Q: A tyrosine near the target's C-terminus stands out at this site, with the binder touching both its side chain and its backbone. What are the two proteins?

A: The target is a bacterial TFIIB-type zinc ribbon-containing protein, possibly just one domain of it, and its partner is a 70-residue, three-helix minibinder. Every structure and outcome here is computed, with no laboratory measurement behind it.

Q: These are the starting sequences.

Target: MIELSLAQKAMLNGSICPYCKNPSTMINTVEGEQVGCEKCGAWMRSDPFGKPMGRLARPDLLRSMDMVMTEINIFAYRTKRDVQDIYKSLSGELDIPIEHVSPYKMSLPSLLNTMRYIEKYSDNHIRIYDRTMVKKACPRHGAVVIGSNACHGCPEFLFHVTNNTTDTVVCDMDMSYGDCIKKRNK

Binder: EDLFELLDEILEVFDEFLKFVKNLLRDSEEADDDFDTDDDSDSISDFLKVFTKAFFRYFGIDYDDFRRFF

Modelled complex:
């Protein structure tokens, strides 16, 4: 196991900015006041104890961390395992210490390796709708607004998770978007 | 006709994806954060393959839909 310096530990726990090395402060973000670096525009949500979940990240890296976290949750659902058991498997597979295996503490190469591991065991039946990126109506059920109470009441609904930059509805779909289009024209 | 609607959605998402990739690669060069792996940086080809599928899934566009056009 490689031992981390004090500065490296401070970066992983969100105490200093990995871009400019300045101490983190409370900054305003699209998700309210968060621990971050105003100069670099990097931030991270805090856990229930008020500590950042991991390193500070700019929006696109933060989105990739959120996406990987969502993929881990889907994998946990599909394999009927706790996320902590997934982290144990990832720690061994990727040779990352268990205390650093969270997507919110990973560099981009480690995020890619996590995705490769999950893809190796992945099933593409589960559909994702990120409400910050998609049209609001369900492509299968038409009148149903994604993420609404009606959507949450759907038999195919699995879970709805809000992360740093994403607001993702996950459902167990049996038709692709293309299949929905073909059905409308039949 | 109806494939135009799917293609149009894919093209809109693809533009956002290219911006996402460009910003991620720039971010990787600017951050002091790669001490959690011994491996060299992955190729751009591997990155695009892994993240393209994941990014498009957020719009309900799966691999079969994507493969109709690419």
């Amino acid at each position: 196991m490689i031992e981390l310096s004090l500065a490296q530990k401070a970066m992983l726990n969100g105490s200093i900015c990995p871009y400019c090395k300045n101490p983190s402060t409370m900054i305003n973000t699209v998700e309210g006041e968060q621990v971050g670096c105003e100069k670099c525009g990097a931030w991270m949500r805090s856990d229930p104890f008020g500590k950042p979940m991991g390193r500070l990240a700019r929006p696109d890296l933060l989105r990739s961390m959120d996406m990987v976290m969502t993929e881990i949750n889907i994998f946990a659902y599909r394999t009927k395992r706790d996320v902590q058991d997934i982290y144990k498997s990832l720690s061994g597979e990727l040779d990352i210490p268990i205390e650093h295996v969270s997507p919110y503490k990973m560099s981009l190469p480690s995020l890619l390796n996590t995705m490769r591991y999950i893809e190796k065991y992945s099933d593409n039946h589960i559909r994702i709708y990120d409400r910050t990126m998609v049209k609001k109506a369900c492509p299968r059920h038409g009148a149903v607004v994604i993420g609404s109470n009606a959507c949450h009441g759907c038999p195919e609904f699995l879970f709805h998770v809000t992360n740093n930059t994403t607001d993702t509805v996950v459902c167990d779909m049996d038709m692709s978007y293309g299949d929905c289009i073909k059905k409308r024209n039949k | 006709e109806d494939l135009f609607e799917l293609l149009d959605e894919i093209l809109e998402v693809f533009d956002e994806f290219l911006k996402f990739v460009k910003n991620l690669l720039r971010d990787s060069e600017e951050a002091d954060d790669d001490f959690d792996t011994d491996d060299d940086s992955d190729s751009i080809s591997d990155f695009l393959k892994v993240f393209t599928k994941a990014f498009f899934r957020y719009f309900g566009i799966d691999y079969d839909d994507f493969r109709r056009f690419f």

How do they meet?

A: The tyrosine is target Y177, contacted by binder helices 1 and 3. Helices 1 and 2 also cover a largely hydrophobic patch including target L61, M67, L108 and L112, while the acidic loop between them reaches toward target K21, R55 and R58. The starting design is the initial running best.

Q: What does D39Y do in that loop?

A: Predicted binding is about the same. Binder D39 only grazes target N113, whereas the tyrosine rests against target P109. Binder D33 and F51 lose some packing elsewhere, and the mutation is not kept.

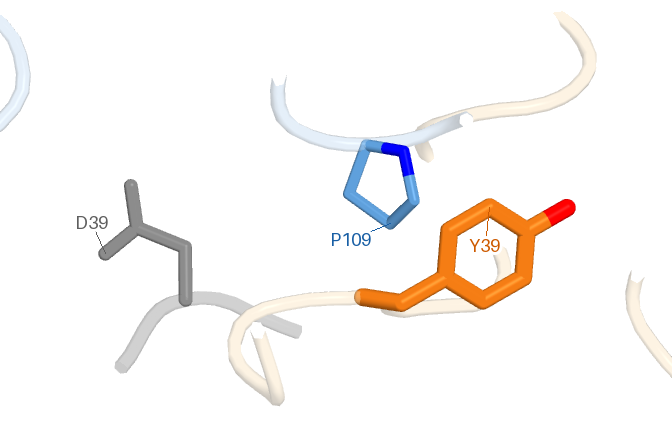
D39Y beside target P109, with the old side chain in gray, the new one in orange and target residues in blue. Throughout, dashed lines are the polar contacts of just the one model drawn; the description keeps to bonds found in a majority of the models.

Q: And D32S/I44L, in the loop and helix 2?

A: The calculation shows no real preference, so the running best stands. Serine keeps the backbone hydrogen bond to target P18 and replaces the salt bridge to target K21 with a hydrogen bond, suggesting that the charge is dispensable. Neither side chain at binder position 44 makes lasting contact with the target.

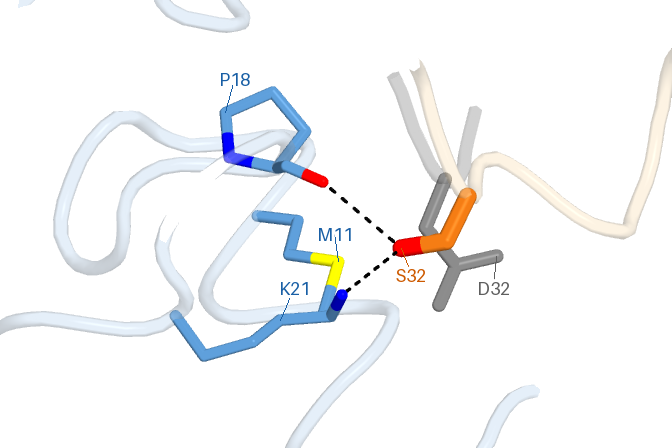
D32S with target M11, P18 and K21.

Q: What about D27E/F35K, at the end of helix 1 and in the loop?

A: The modelled interface deteriorates, and the pair is dropped. The longer glutamate retains target Y19 and L61 and adds a salt bridge to target R58. Lysine, however, gives up the phenylalanine's packing on target L4, Q8, M11 and L12, and binder D32 loses its contacts too. A charge may suit that greasy patch poorly, but neither mutation is tested alone.

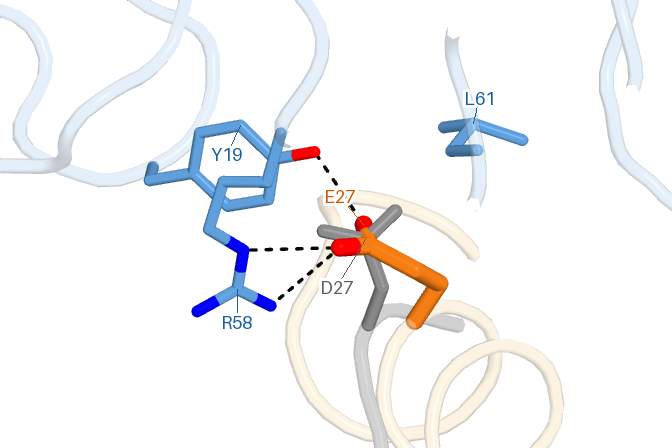
D27E with target Y19, R58 and L61.

Q: How does I44L/Y58H, both in helix 2, fare?

A: Computed binding goes up, making this the running best. Like the tyrosine, binder H58 lies against target M67 and I128, but it also packs on target T70 and hydrogen-bonds to the target's E71 and D130 backbone. A smaller ring with polar nitrogens plausibly suits this partly charged spot. Binder L44 still has no steady contact, though the pairing leaves the credit unassigned.

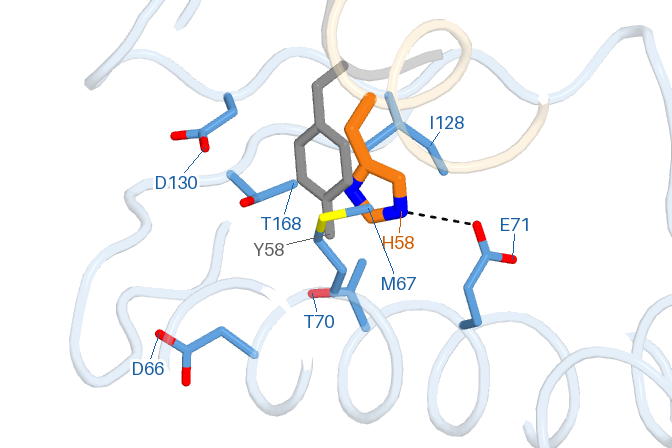
Y58H among target M67, T70, E71, I128 and D130.

Q: What happens with F47E/R57Y in the same helix?

A: Predicted binding is weaker, so the running best is unchanged. Binder position 47 trades aromatic packing on target L108 for a carboxylate against target L112, likely an awkward match. Binder Y57 packs on target M67 and I128 but lacks the arginine's salt bridge to target E71 and hydrogen bond to the target D123 backbone. The binder also shifts its pose, and either mutation could be responsible.

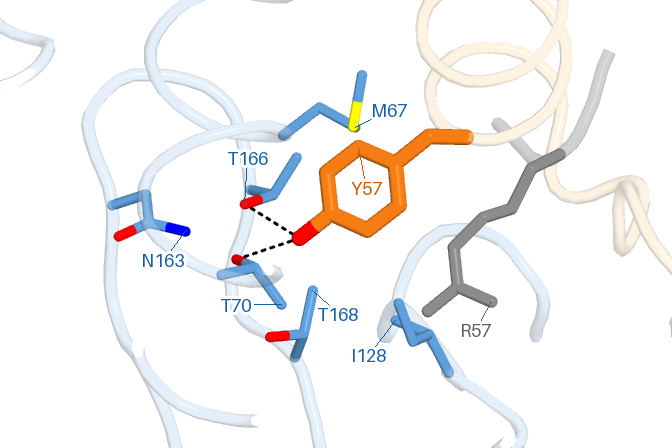
R57Y near target M67, T70 and I128, with the old binder laid onto the new pose.

Q: And D39Y/V50G, in the loop and helix 2?

A: Computed binding holds roughly level, and neither mutation is retained. Binder V50 packs on target L112 and M115, while glycine merely brushes target M115 and E119. The tyrosine only skims target P109 and N113. New contacts elsewhere, such as binder D62 against target R127, may offset the lost packing.

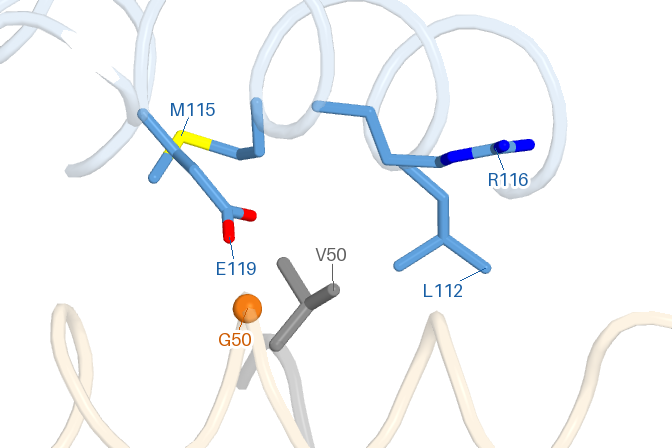
V50G with target L112, M115, R116 and E119.

Q: What does F35Y do in the loop?

A: The modelled interface is about as good as before. Tyrosine keeps the ring against target L4 and L12 but lets go of target Q8 and M11. The added hydroxyl seems tolerated without being useful, and the running best keeps F35.

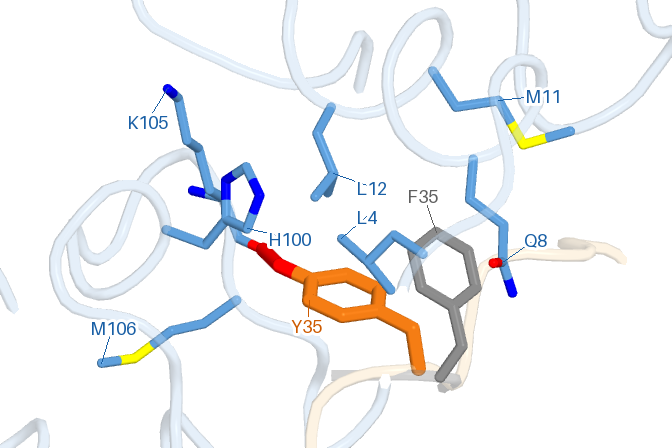
F35Y with target L4, Q8, M11 and L12.

Q: How about D39Y alone on this running best?

A: It is neither favored nor disfavored by the calculation, and is left out. Binder D39 has no settled partner here, and the tyrosine makes only a glancing contact with target L112. Its neighbors vary between variants, hinting that it has no defined pocket.

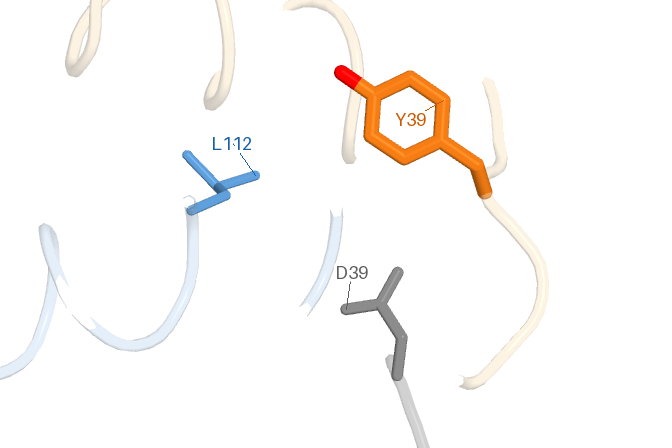
D39Y near target L112, with the old binder laid onto the new pose.

Q: And D39E?

A: Predicted binding is essentially unchanged, as is the running best. Neither aspartate nor glutamate stays in touch with the target, so lengthening the acid apparently brings no partner within reach.

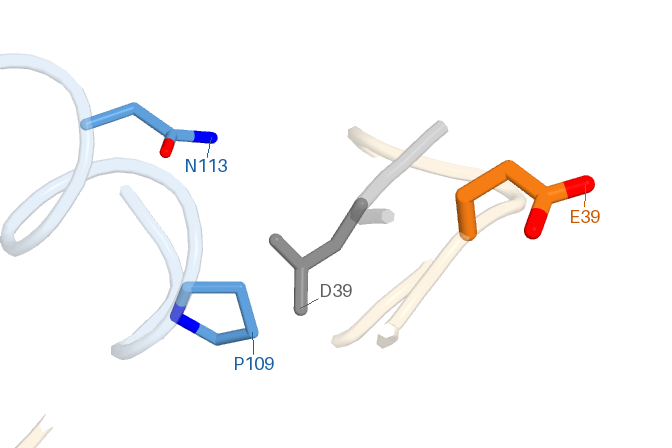
D39E with target P109 and N113.

Q: What about D33F, earlier in the loop?

A: Computed binding stays about where it is, and D33 remains. The aspartate's salt bridge to target R55 gives way to aromatic packing on target P18, R55 and L61. The two kinds of contact may be worth about the same here.

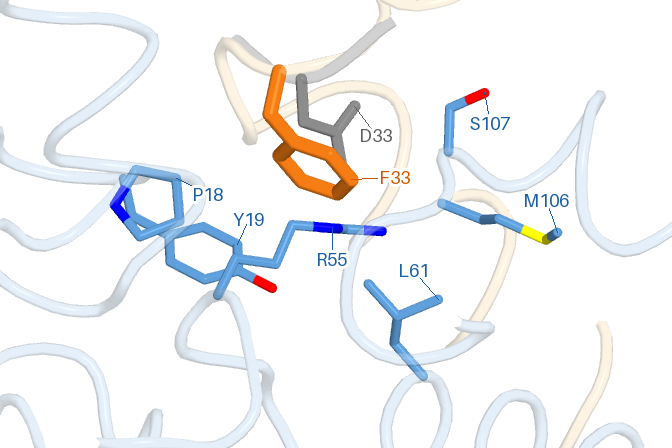
D33F with target P18, R55 and L61.

Q: How does F51L in helix 2 fare?

A: The modelled interface improves, and L51 joins the running best. Phenylalanine contacts target L108 and L112, whereas leucine keeps only L112. Elsewhere, binder D2, E5 and L6 gain contacts with target K182, N185 and G178, respectively, while some helix 2 contacts lapse. The smaller hydrophobe may let the binder settle differently, but its own contacts do not explain the gain.

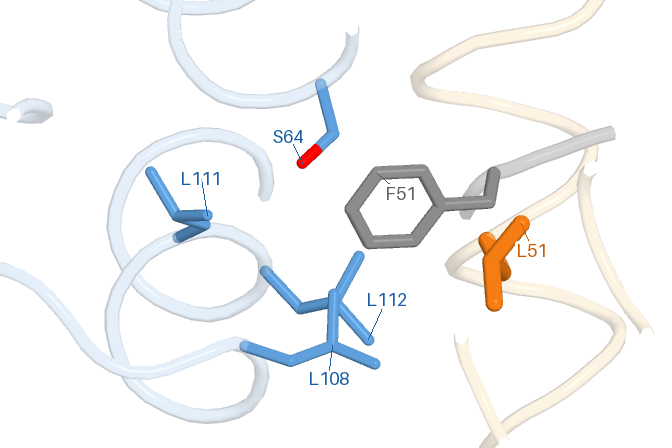
F51L with target S64, L108, L111 and L112.

Q: What follows from K53T/R57K, further along that helix?

A: The pair is disfavored by the calculation and discarded. Threonine reduces binder K53's salt bridge with target E119 to a hydrogen bond. Binder K57 still pairs with target E71 and packs on target I128, but loses the arginine's hydrogen bond to the target I126 backbone. Long basic side chains probably suit these glutamates, with arginine offering extra donors, although the two effects cannot be separated.

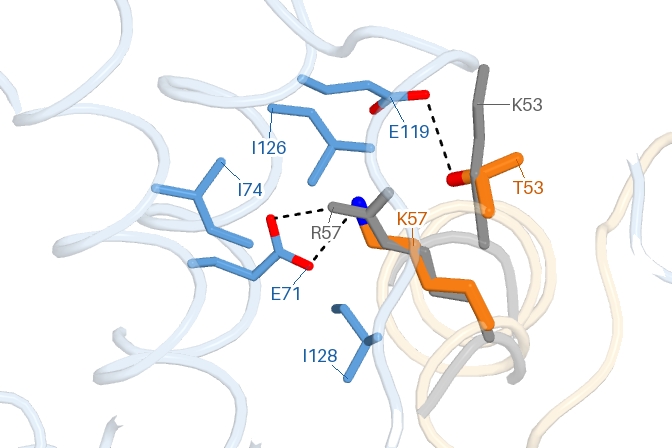
K53T/R57K with target E71, E119, I126 and I128.

Q: And D32P in the loop?

A: Predicted binding is stronger, so the running best takes on P32. The aspartate contacts target M11, P18 and K21, yet proline has no lasting target contact. Nearby, binder D27 rearranges, reaching target Y19 through a backbone hydrogen bond and also bonding to the target D60 backbone. Proline restricts the chain, so it may help by reshaping the loop, something serine would be less able to do.

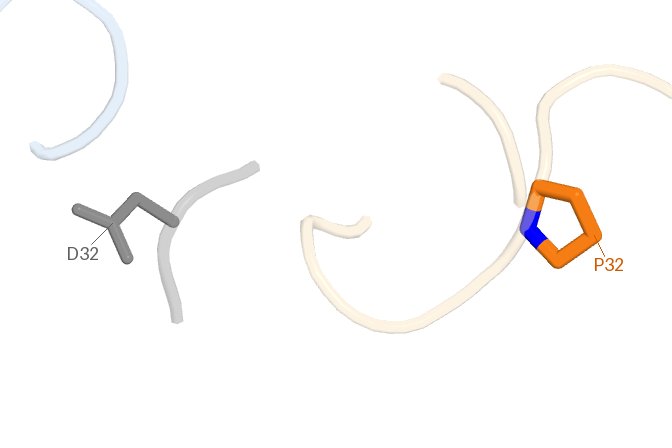
D32P, with the old binder laid onto the new pose and no target residue close enough to be drawn.

Q: What does S28Y/D34F do in the same loop?

A: Computed binding goes down, and both are set aside. Binder position 28 moves from target L108 to P109, and F34 finds target M11 and L12 where the aspartate has no steady partner. Meanwhile binder E9 loses its hydrogen bond to target Y177, and binder F20 and L24 lose packing on target M67 and S64, respectively. The added bulk may gain peripheral contacts by unsettling helix 1.

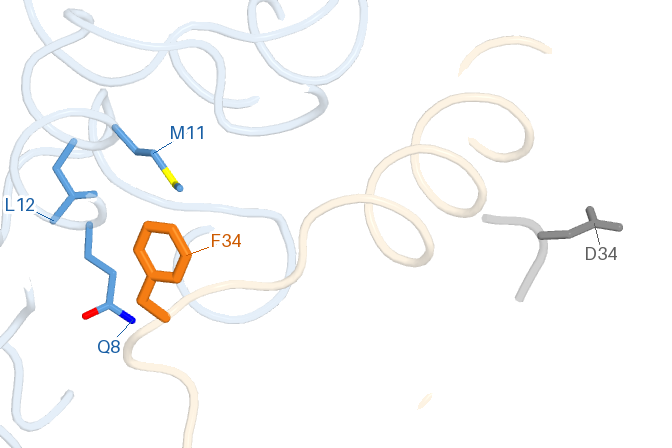
D34F with target Q8, M11 and L12, with the old binder laid onto the new pose.

Q: What about V50G by itself?

A: The modelled interface deteriorates sharply, so V50 stays. Valine packs on target L112, while glycine scarcely reaches target R116, and binder E5 and E9 lose contacts around target Y177, I181 and R184. Glycine removes packing and tends to loosen helices, yet it is tolerated in the earlier variant with D39Y. Its cost evidently depends on context, perhaps because the smaller L51 now leaves less to cover target L112.

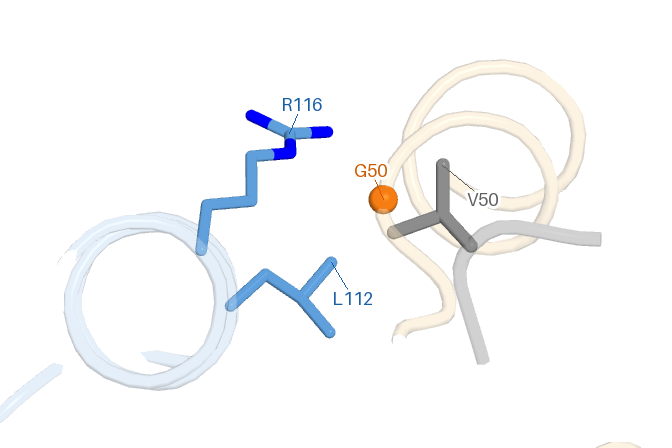
V50G with target L112 and R116.

Q: And D62S, in the loop before helix 3?

A: Predicted binding is much weaker, and the mutation is not adopted. Binder D62 forms a salt bridge with target R127, packs on target S176 and hydrogen-bonds to the target Y177 backbone. Serine retains only a faint contact with target R127. The carboxylate probably anchors both target segments in a way a short, neutral side chain cannot.

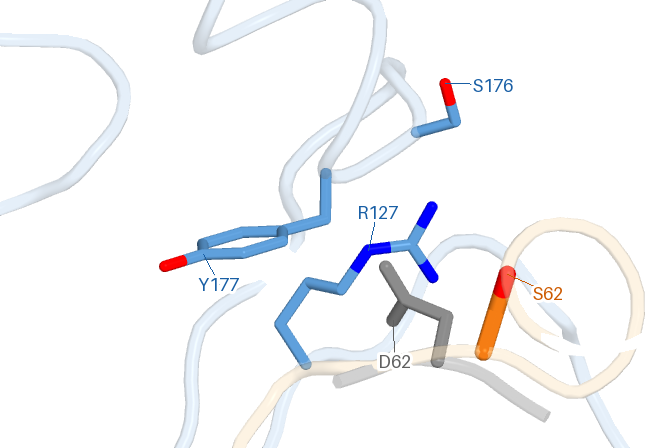
D62S with target R127, S176 and Y177.

Q: Which design is best overall?

A: The one carrying D32P/I44L/F51L/Y58H. Its predicted binding is far stronger than the starting design's, and its interface is modelled with confidence.

Final binder: EDLFELLDEILEVFDEFLKFVKNLLRDSEEAPDDFDTDDDSDSLSDFLKVLTKAFFRHFGIDYDDFRRFF

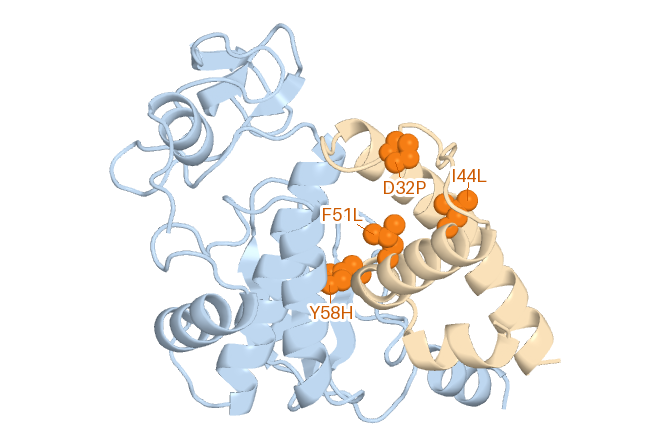
The final complex, with the target in pale blue, the binder in pale orange and side chains that differ from the start as orange spheres.

Q: What does this target want from a binder?

A: The predictions favor a hydrophobic center with matched polar groups around it. Binder F20, L24, F47, V50, L51, F55 and F59 cover the patch around target L61, M67, L108 and L112, with leucine preferred to phenylalanine at binder position 51. At the edge, the favored design has an acid at binder position 62 for target R127 and the Y177 backbone, while binder D2, E5, L6, E9 and D65 engage the target helix beginning at Y177. Paired mutations suggest, less firmly, keeping binder K53 near target E119 and binder R57 and H58 near target E71.

In the long binder loop, the calculation favors proline at position 32 and is indifferent to the changes tried at 39. It argues against serine at binder position 62 and glycine at 50 in the final design and, more tentatively, against charges at 35 or 47 and added aromatic bulk at 28 and 34 together.